# A minibinder on the helical face of a cyclic nucleotide-binding domain

The binder covered a mostly helical surface of a cyclic nucleotide-binding domain-containing protein from a Xanthomonadales bacterium. Leucine, isoleucine and methionine made much of this surface nonpolar, with charged and polar side chains among them.

Target sequence: MPYAPIDILKFLDGSHGFVRYSKGKEIFREGEPGDRMFVIVEGEVRLSINGQQLAVEYPGGIVGEMSLIEQADRSATASALTNCVLAPLDLAGFKNLVAREPQFAIQVMQVLSRRLRMANEVLNLY

Starting minibinder, 89 residues: DKESEQEFIQVFVAFYQLLKDYEKLGMEKNYEELKKAMKKEAKENPKKRKAYEKTMKKVGEIEKKAGSFKELRKKVKKAAKELIREFRQ

Predicted starting complex, target first:
């Protein structure tokens, strides 16, 4: 791994409910509306744009956070690179978790920091 | 050096994204607890401490000049753009 996993999992409780994806299944597709993000409990998730791999996320990583927060269509396709267990989090759940556990927001920031590419981040600031 | 400056910029820009998210979600009142969490993380993460401390120092200086959360977010955005521009040169 190019970086240490983020321990976001310690902030989740068992009431969130987990969903499973078999290797090769699409979790969400670029251009779809998104109403939740996912925290990776087990497995590896590939993010891609136009078929080009952008990143691989590992347990403790997150996908789908930007479209959830911005209430916008998915900017990338997420697919299960291995068999995966994911914890879904809708907008109300995200807000409640950040309010209850502000360290969760720091862990999200660490994920974003790892993924930042200077050119893409400039575009996102406009 | 160049690697540590890149780390600082990455943390600073990610922090700007959190401010944007807090504003969009109506969570401005939770900002003080976010600052406490940043301080805690800096103490507990020696490898990233300098990037976190530099970020908190720069944001703190901007806070003194901002009269609202929205003004803070806008000024931090401007600072983030400038840091990226300078780093690319």
């Amino acid at each position: 791994m190019p970086y240490a996993p983020i321990d976001i999992l310690k902030f989740l409780d068992g009431s969130h409910g987990f969903v499973r994806y078999s290797k090769g299944k699409e979790i969400f597709r670029e251009g779809e509306p998104g109403d939740r993000m996912f925290v990776i409990v087990e497995g590896e998730v590939r993010l891609s744009i136009n078929g080009q791999q952008l990143a691989v996320e590992y347990p403790g990583g997150i996908v789908g956070e930007m479209s959830l927060i911005e209430q916008a269509d998915r900017s990338a396709t997420a697919s299960a690179l291995t068999n995966c267990v994911l914890a879904p989090l809708d907008l109300a759940g995200f807000k409640n978790l950040v309010a209850r556990e502000p360290q969760f927001a720091i862990q999200v920031m660490q994920v974003l920091s790892r993924r930042l590419r200077m050119a893409n981040e400039v575009l996102n600031l406009y | 050096d160049k690697e540590s400056e890149q780390e600082f910029i990455q943390v600073f820009v990610a922090f700007y994204q959190l401010l944007k998210d807090y504003e969009k979600l109506g969570m401005e009142k939770n900002y003080e607890e976010l600052k406490k969490a940043m301080k805690k993380e800096a103490k507990e993460n020696p490898k990233k401490r300098k990037a976190y401390e530099k970020t908190m120092k720069k944001v703190g200086e901007i806070e003194k000049k901002a009269g609202s959360f929205k003004e803070l977010r806008k000024k931090v955005k401007k600072a983030a753009k400038e840091l990226i521009r300078e780093f690319r040169q």

Binder helix 1 ran from target Met118, past Leu116 and Met109, to a patch formed by target Ile69, Leu91 and Phe94. Helix 2 lay over target Pro102 and Ile106, helix 3 reached target Gln110, and helix 4 met target Val122.

Each round mutated the incumbent, the best binder so far. All structures, and every gain, loss or tie, were computed rather than measured.

## Helices 1 and 4

Round 1 put asparagine in place of Gln10, lysine in place of Gln17, proline in place of Tyr22 and glutamine in place of Leu25. Once these were introduced, predicted binding became far weaker. In helix 1, Tyr22 had rested on target Val98 and Ala105, and Leu25 on the patch around target Phe94. The variant could not be placed reliably. Proline may have disrupted the helix, and glutamine may have suited the patch poorly.

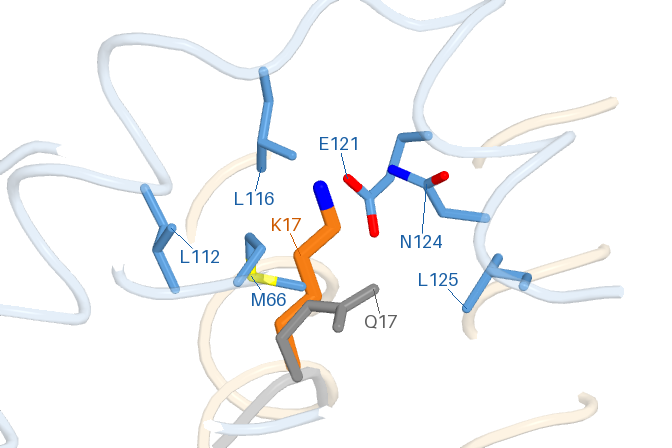
Lysine (orange) in place of Gln17 (gray), overlaid on the earlier pose near target Leu112, Leu116 and Glu121 (blue). In every panel, a dashed line is a polar contact in that particular model; the text goes by what most predictions agree on, which may be fewer bonds.

In round 2, with tyrosine in place of Gln17, arginine in place of Lys77, leucine in place of Phe87 and tyrosine in place of Arg88, modelled binding weakened. Position 17 shifted from target Leu112 to Leu116, and the three helix 4 positions made glancing contact at most. Helix 2 lost contacts with target Pro102 and Gln103, suggesting that the binder had tilted.

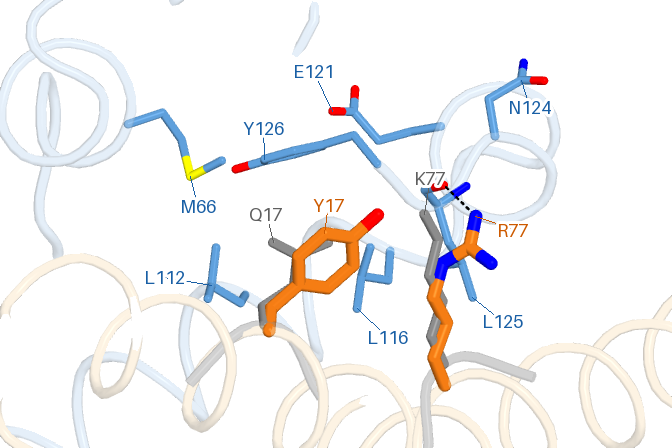
Tyrosine in place of Gln17 and arginine in place of Lys77, with target Leu112, Leu116 and Tyr126.

Given glycine in place of Tyr22, leucine in place of Ile84 and leucine in place of Arg88 in round 3, the binder was expected to bind far worse. No dependable pose emerged. Glycine removed the ring that had covered target Val98 and may have loosened helix 1, although Ile84, which had met target Val122, changed too.

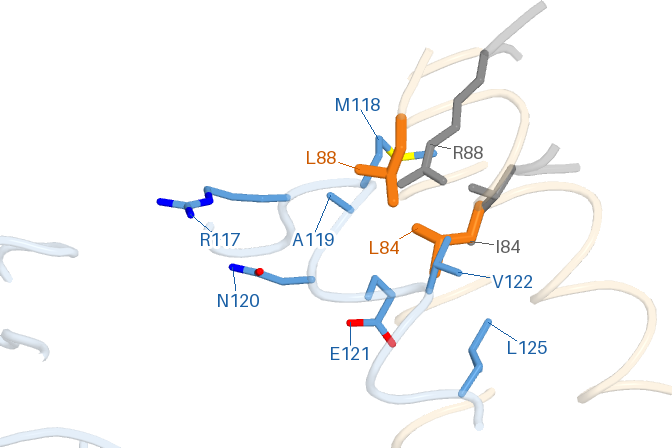
Leucines in place of Ile84 and Arg88, overlaid on the earlier pose beside target Met118, Ala119 and Val122.

## The nonpolar face of helix 1

The round 4 variant, glutamate in place of Val13, was dropped as a weaker predicted binder. Both side chains lay against target Leu116, but a charge probably suited that leucine less well, particularly with target Glu121 nearby. Binder Phe87 gained target Tyr126, while Ile84 lost target Val122 and Glu41 lost its hydrogen bond to target Gln103.

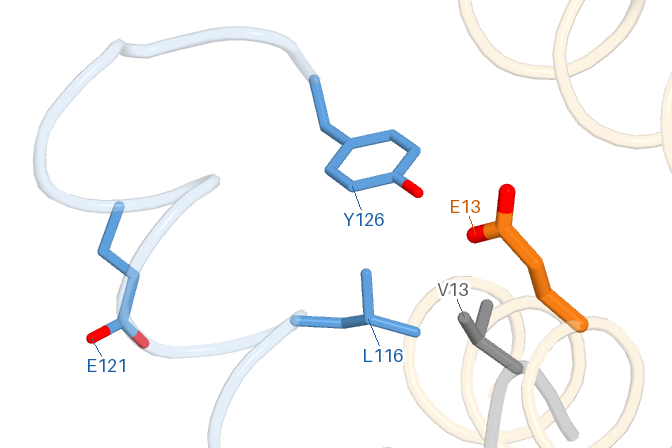
Glutamate in place of Val13, with target Leu116, Glu121 and Tyr126.

In round 5, leucine in place of Ala14, tyrosine in place of Phe15, isoleucine in place of Met38 and serine in place of Lys77 made for a worse computed binder. Ala14 had nestled among target Met109, Leu112 and Ser113, whereas leucine met Met109 and Gln110. Binder positions 15 and 38 both lost target Met109, and Val13 and Leu25 also shed contacts. Extra bulk at position 14 may have pushed the helix aside.

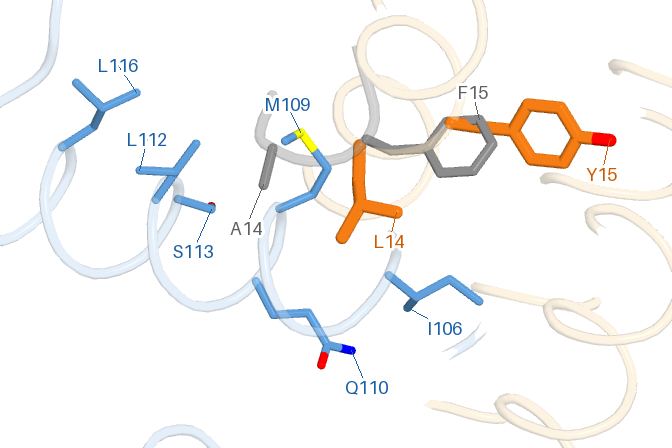
Leucine in place of Ala14 and tyrosine in place of Phe15, around target Met109, Leu112 and Ser113.

For round 6, our model suggested that glycine in place of Phe15, histidine in place of Gln17 and glutamate in place of Leu25 greatly hindered recognition. The variant's placement was uncertain. Taking a ring off target Met109 and bringing a charge to the patch around target Phe94 were both plausible costs. The starting design remained the incumbent.

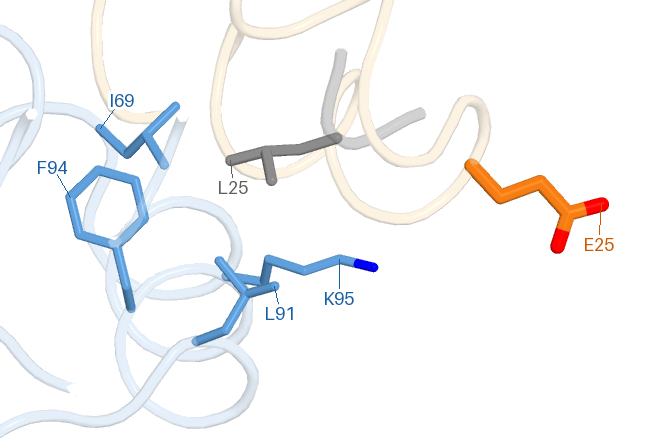
Glutamate in place of Leu25, overlaid on the earlier pose among target Ile69, Leu91, Phe94 and Lys95.

Once leucine was introduced in place of Val11 in round 7, the design became a tighter predicted binder and the new incumbent. Valine had only grazed target Met109 and Ser113. Leucine, one carbon longer, settled against the methionine, and a backbone hydrogen bond linked it to the serine. That reach apparently outweighed losses elsewhere, including hydrogen bonds to target Lys95 and Gln110.

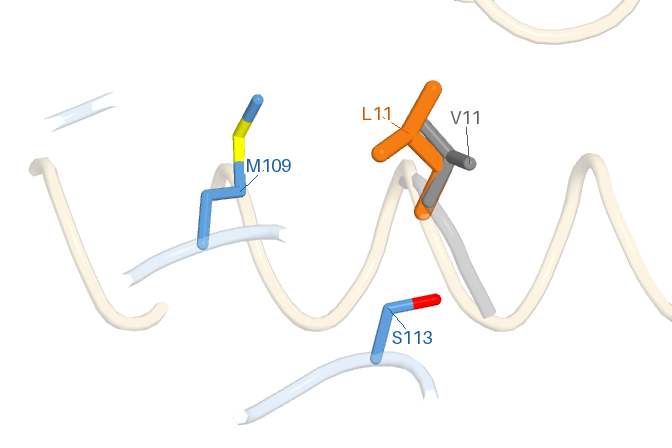
Leucine in place of Val11, beside target Met109 and Ser113.

## The two ends of the interface

In round 8, with asparagine in place of Leu25, serine in place of Glu33, glutamate in place of Tyr52 and tyrosine in place of Arg88, predicted binding weakened sharply. Position 25 traded its packing against target Ile69, Leu91 and Phe94 for hydrogen bonds to Ile69, Gln71 and Lys95. In helix 3, Glu52 still bonded to target Gln110 but left Met109. Polar contacts seemed a poor substitute for buried nonpolar surface.

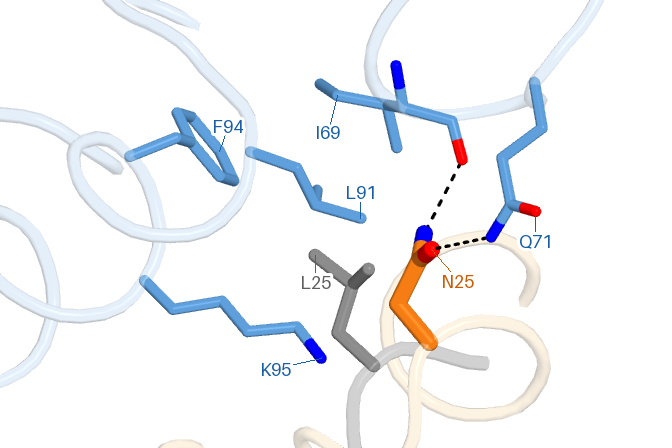
Asparagine in place of Leu25, with target Ile69, Gln71, Leu91 and Phe94.

Given only leucine in place of Arg88 in round 9, the binder was expected to bind about as well as before. The arginine, near the end of helix 4, had brushed target Asn120, whereas leucine leaned on Met118. New contacts also appeared with target Glu121 and Leu125, so the contacts did not explain the tie. The mutation was not kept.

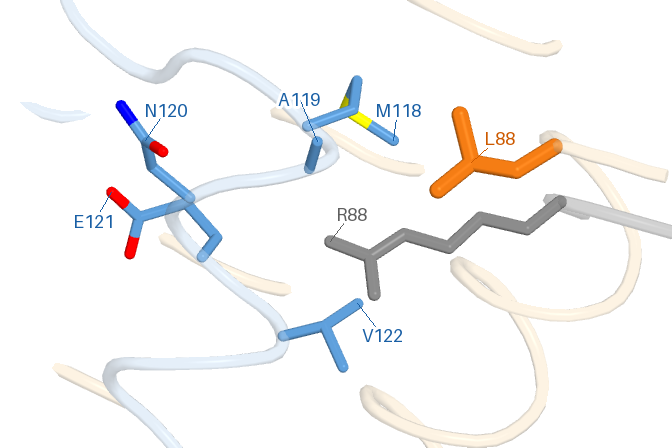
Leucine in place of Arg88, near target Met118 and Asn120.

The round 10 variant, with lysine in place of Gln10, arginine in place of Lys20 and alanine in place of Asp21, was a keeper, predicted to bind better. Asp21 had sat close to target Glu70, and alanine removed that like charge while staying on target Ile69. Lys20 by then had no stable partner, but arginine formed a salt bridge with target Glu70 and reached Tyr126. Lys10 lay along target Leu116 and Met118. Better charge matching was a likely benefit, though no mutation was tested alone.

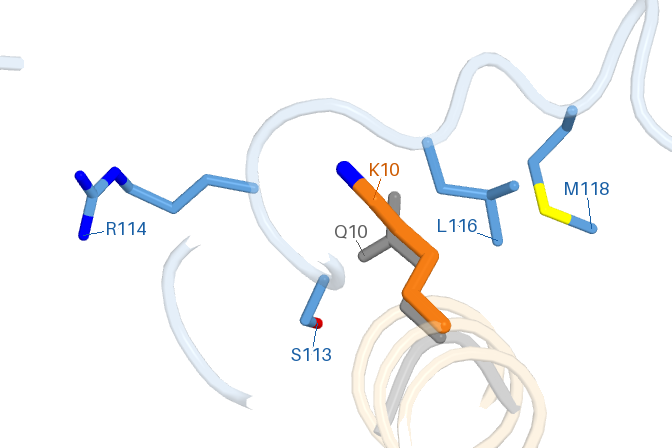
Lysine in place of Gln10, beside target Leu116 and Met118.

## Central packing and the acidic flank

In round 11, arginine in place of Leu11, histidine in place of Glu33, phenylalanine in place of Met38 and aspartate in place of Tyr52 made for a far worse modelled binder. Phe38 still covered target Ile106 and Met109, but His33 only skimmed target Pro102. Arg11 and Asp52 nearly let go of target Met109 and lost the hydrogen bonds to Ser113 and Gln110. Charges probably fitted badly around the methionine.

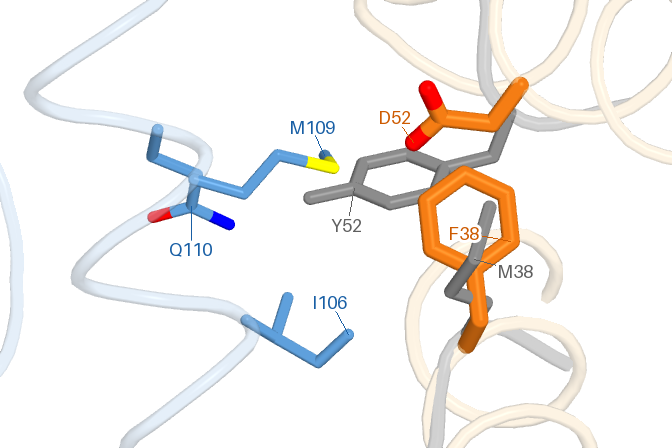
Phenylalanine in place of Met38 and aspartate in place of Tyr52, with target Ile106, Met109 and Gln110.

For round 12, our model suggested that lysine in place of Gln17, phenylalanine in place of Leu25, valine in place of Ile84 and serine in place of Arg88 enhanced recognition. All four entered the incumbent. Gln17 had hardly reached the target, whereas lysine formed salt bridges with target Glu70 and Glu121. Phe25 kept leucine's partners, including target Leu91 and Phe94. Val84 added target Met118 and Leu125 to Val122, while Ser88 gave up a hydrogen bond to the backbone of target Ala119.

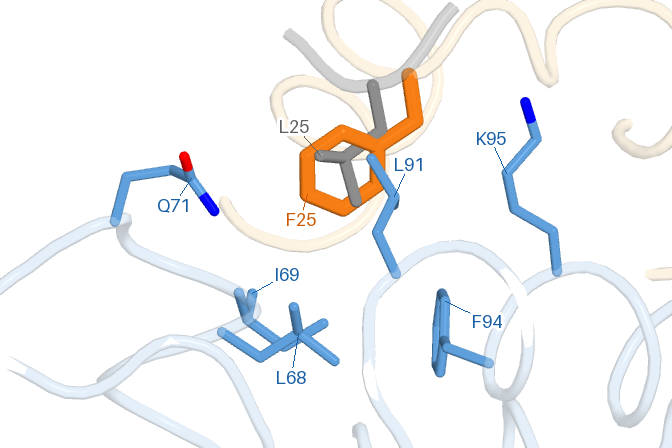
Phenylalanine in place of Leu25, among target Gln71, Leu91, Phe94 and Lys95.

Once asparagine was introduced in place of Lys17 in round 13, predicted binding became weaker. The short, neutral side chain lost both salt bridges and scarcely reached target Leu116. This single mutation supported a role for lysine's length and charge between the two target glutamates, and Lys17 stayed.

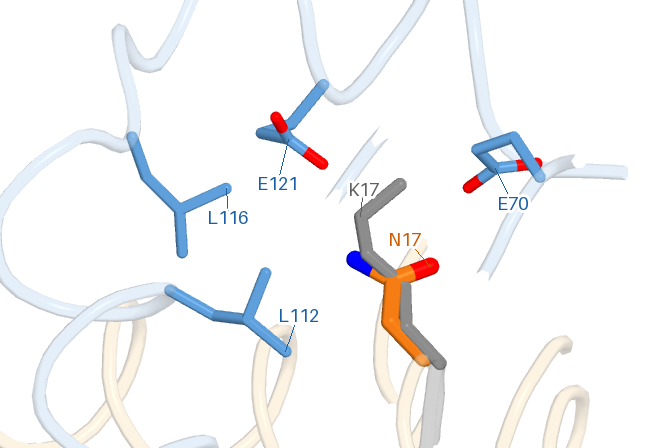
Asparagine in place of Lys17, with target Glu70, Leu116 and Glu121.

In round 14, with proline in place of Val13, tryptophan in place of Phe15, histidine in place of Lys17 and serine in place of Ala21, computed binding fell steeply. Trp15 stayed on target Met109, but His17 offered only a hydrogen bond to target Glu70. Pro13 and Ser21 largely withdrew from target Leu116 and Ile69, respectively. Proline may also have bent helix 1.

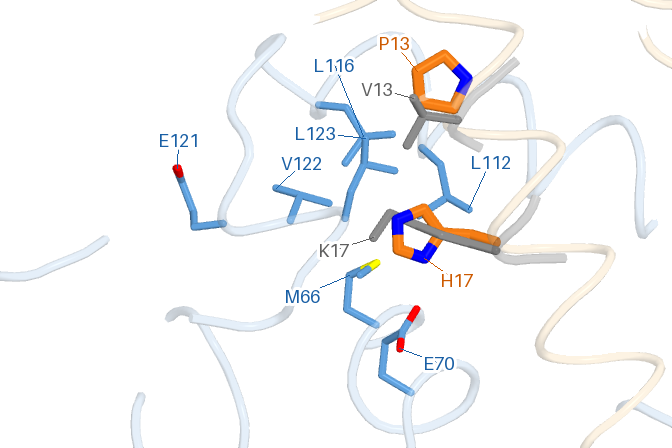
Histidine in place of Lys17 and proline in place of Val13, near target Glu70, Leu116 and Glu121.

## The middle and edges of helix 1

Given aspartate in place of Gln6, methionine in place of Tyr16 and tyrosine in place of Lys24 in round 15, the binder was expected to bind far worse. The original residues had touched target Met118, Leu125 and Gln71, respectively. Without a trustworthy pose for the variant, the size of the loss went unexplained.

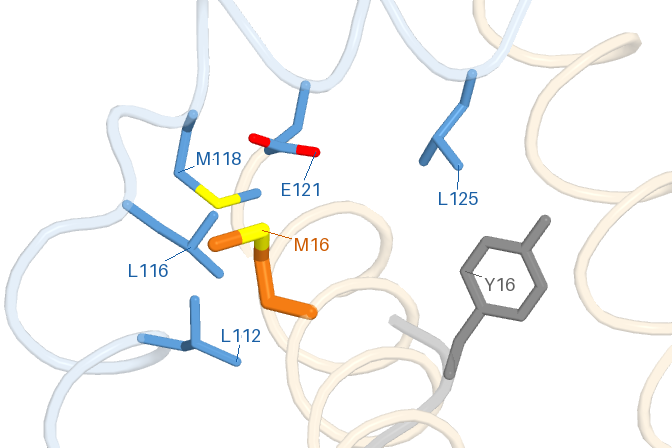
Methionine in place of Tyr16, overlaid on the earlier pose near target Glu121 and Leu125.

The round 16 variant, with glutamine in place of both Ala14 and Met38 and tyrosine in place of Phe87, was dropped as a far weaker predicted binder. It found no convincing position on the target. Ala14 and Met38 had both pressed against target Met109, while Phe87 was peripheral. Crowding at position 14 or polar amides on a nonpolar surface could have been responsible.

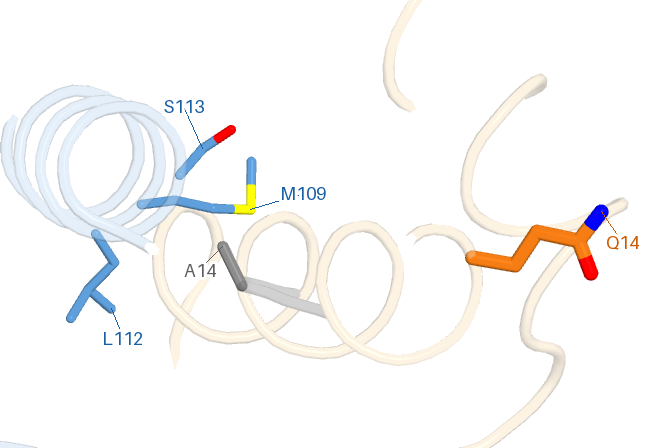
Glutamine in place of Ala14, overlaid on the earlier pose against target Met109, Leu112 and Ser113.

In round 17, serine in place of Lys10, valine in place of both Ala21 and Asn45, and tryptophan in place of Lys47 made for a worse predicted binder. Position 10 moved from target Leu116 and Met118 to Ser113 and Arg117, and binder Gln6 and Ile9 also lost target Met118. Val21 gained target Phe94, while Val45 in a loop and Trp47 in helix 3 had no lasting partners. Loosening at the start of helix 1 may have outweighed that gain.

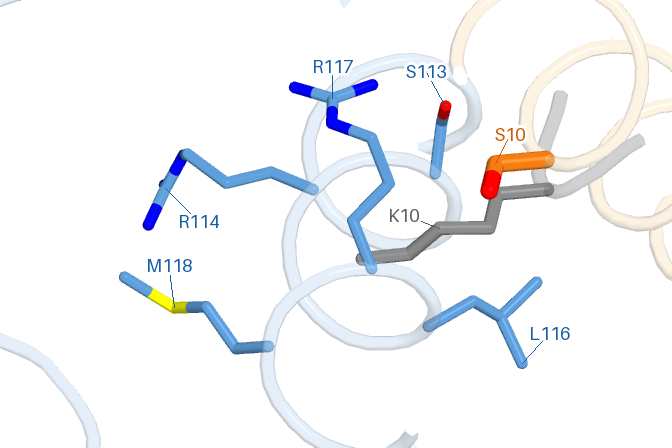
Serine in place of Lys10, with target Ser113, Leu116, Arg117 and Met118.

## The whole interface

The round 12 incumbent was the best design overall, predicted to be far better than the start and to form a well-defined interface. It carried Leu11 from round 7; Lys10, Arg20 and Ala21 from round 10; and Lys17, Phe25, Val84 and Ser88 from round 12.

Final sequence: DKESEQEFIKLFVAFYKLLRAYEKFGMEKNYEELKKAMKKEAKENPKKRKAYEKTMKKVGEIEKKAGSFKELRKKVKKAAKELVREFSQ

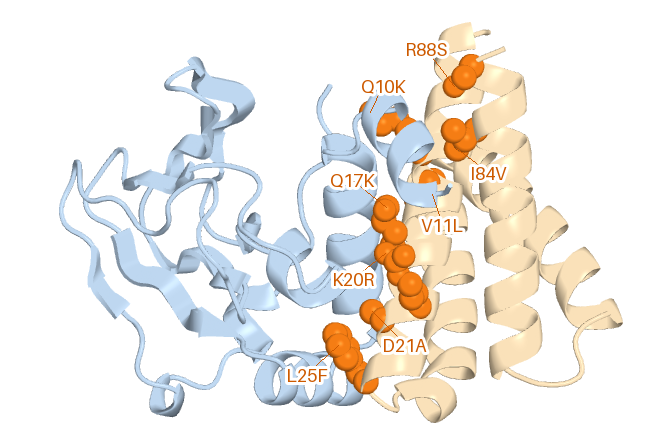
The final complex, with the target pale blue, the binder pale orange and side chains that differ from the start as orange spheres.

The predictions favored an unbroken helix 1 and nonpolar cover for target Met109, supplied by binder Leu11, a small Ala14, Phe15, Leu18, Met38 and Tyr52. They also favored valine at binder position 13 against target Leu116, leucine or phenylalanine at 25 against target Leu91 and Phe94, and contact with target Met118 from Lys10 and Val84. Near target Glu70 and Glu121, they preferred long, positive side chains at binder positions 17 and 20, with a neutral residue at 21. Single mutations supported Leu11, Val13 and Lys17, while the other preferences were inferred from contacts and grouped changes.

The predictions disfavored designs that put proline or glycine in helix 1, enlarged position 14, placed an acid at 13 or 52, or brought polar side chains onto the target's nonpolar patches.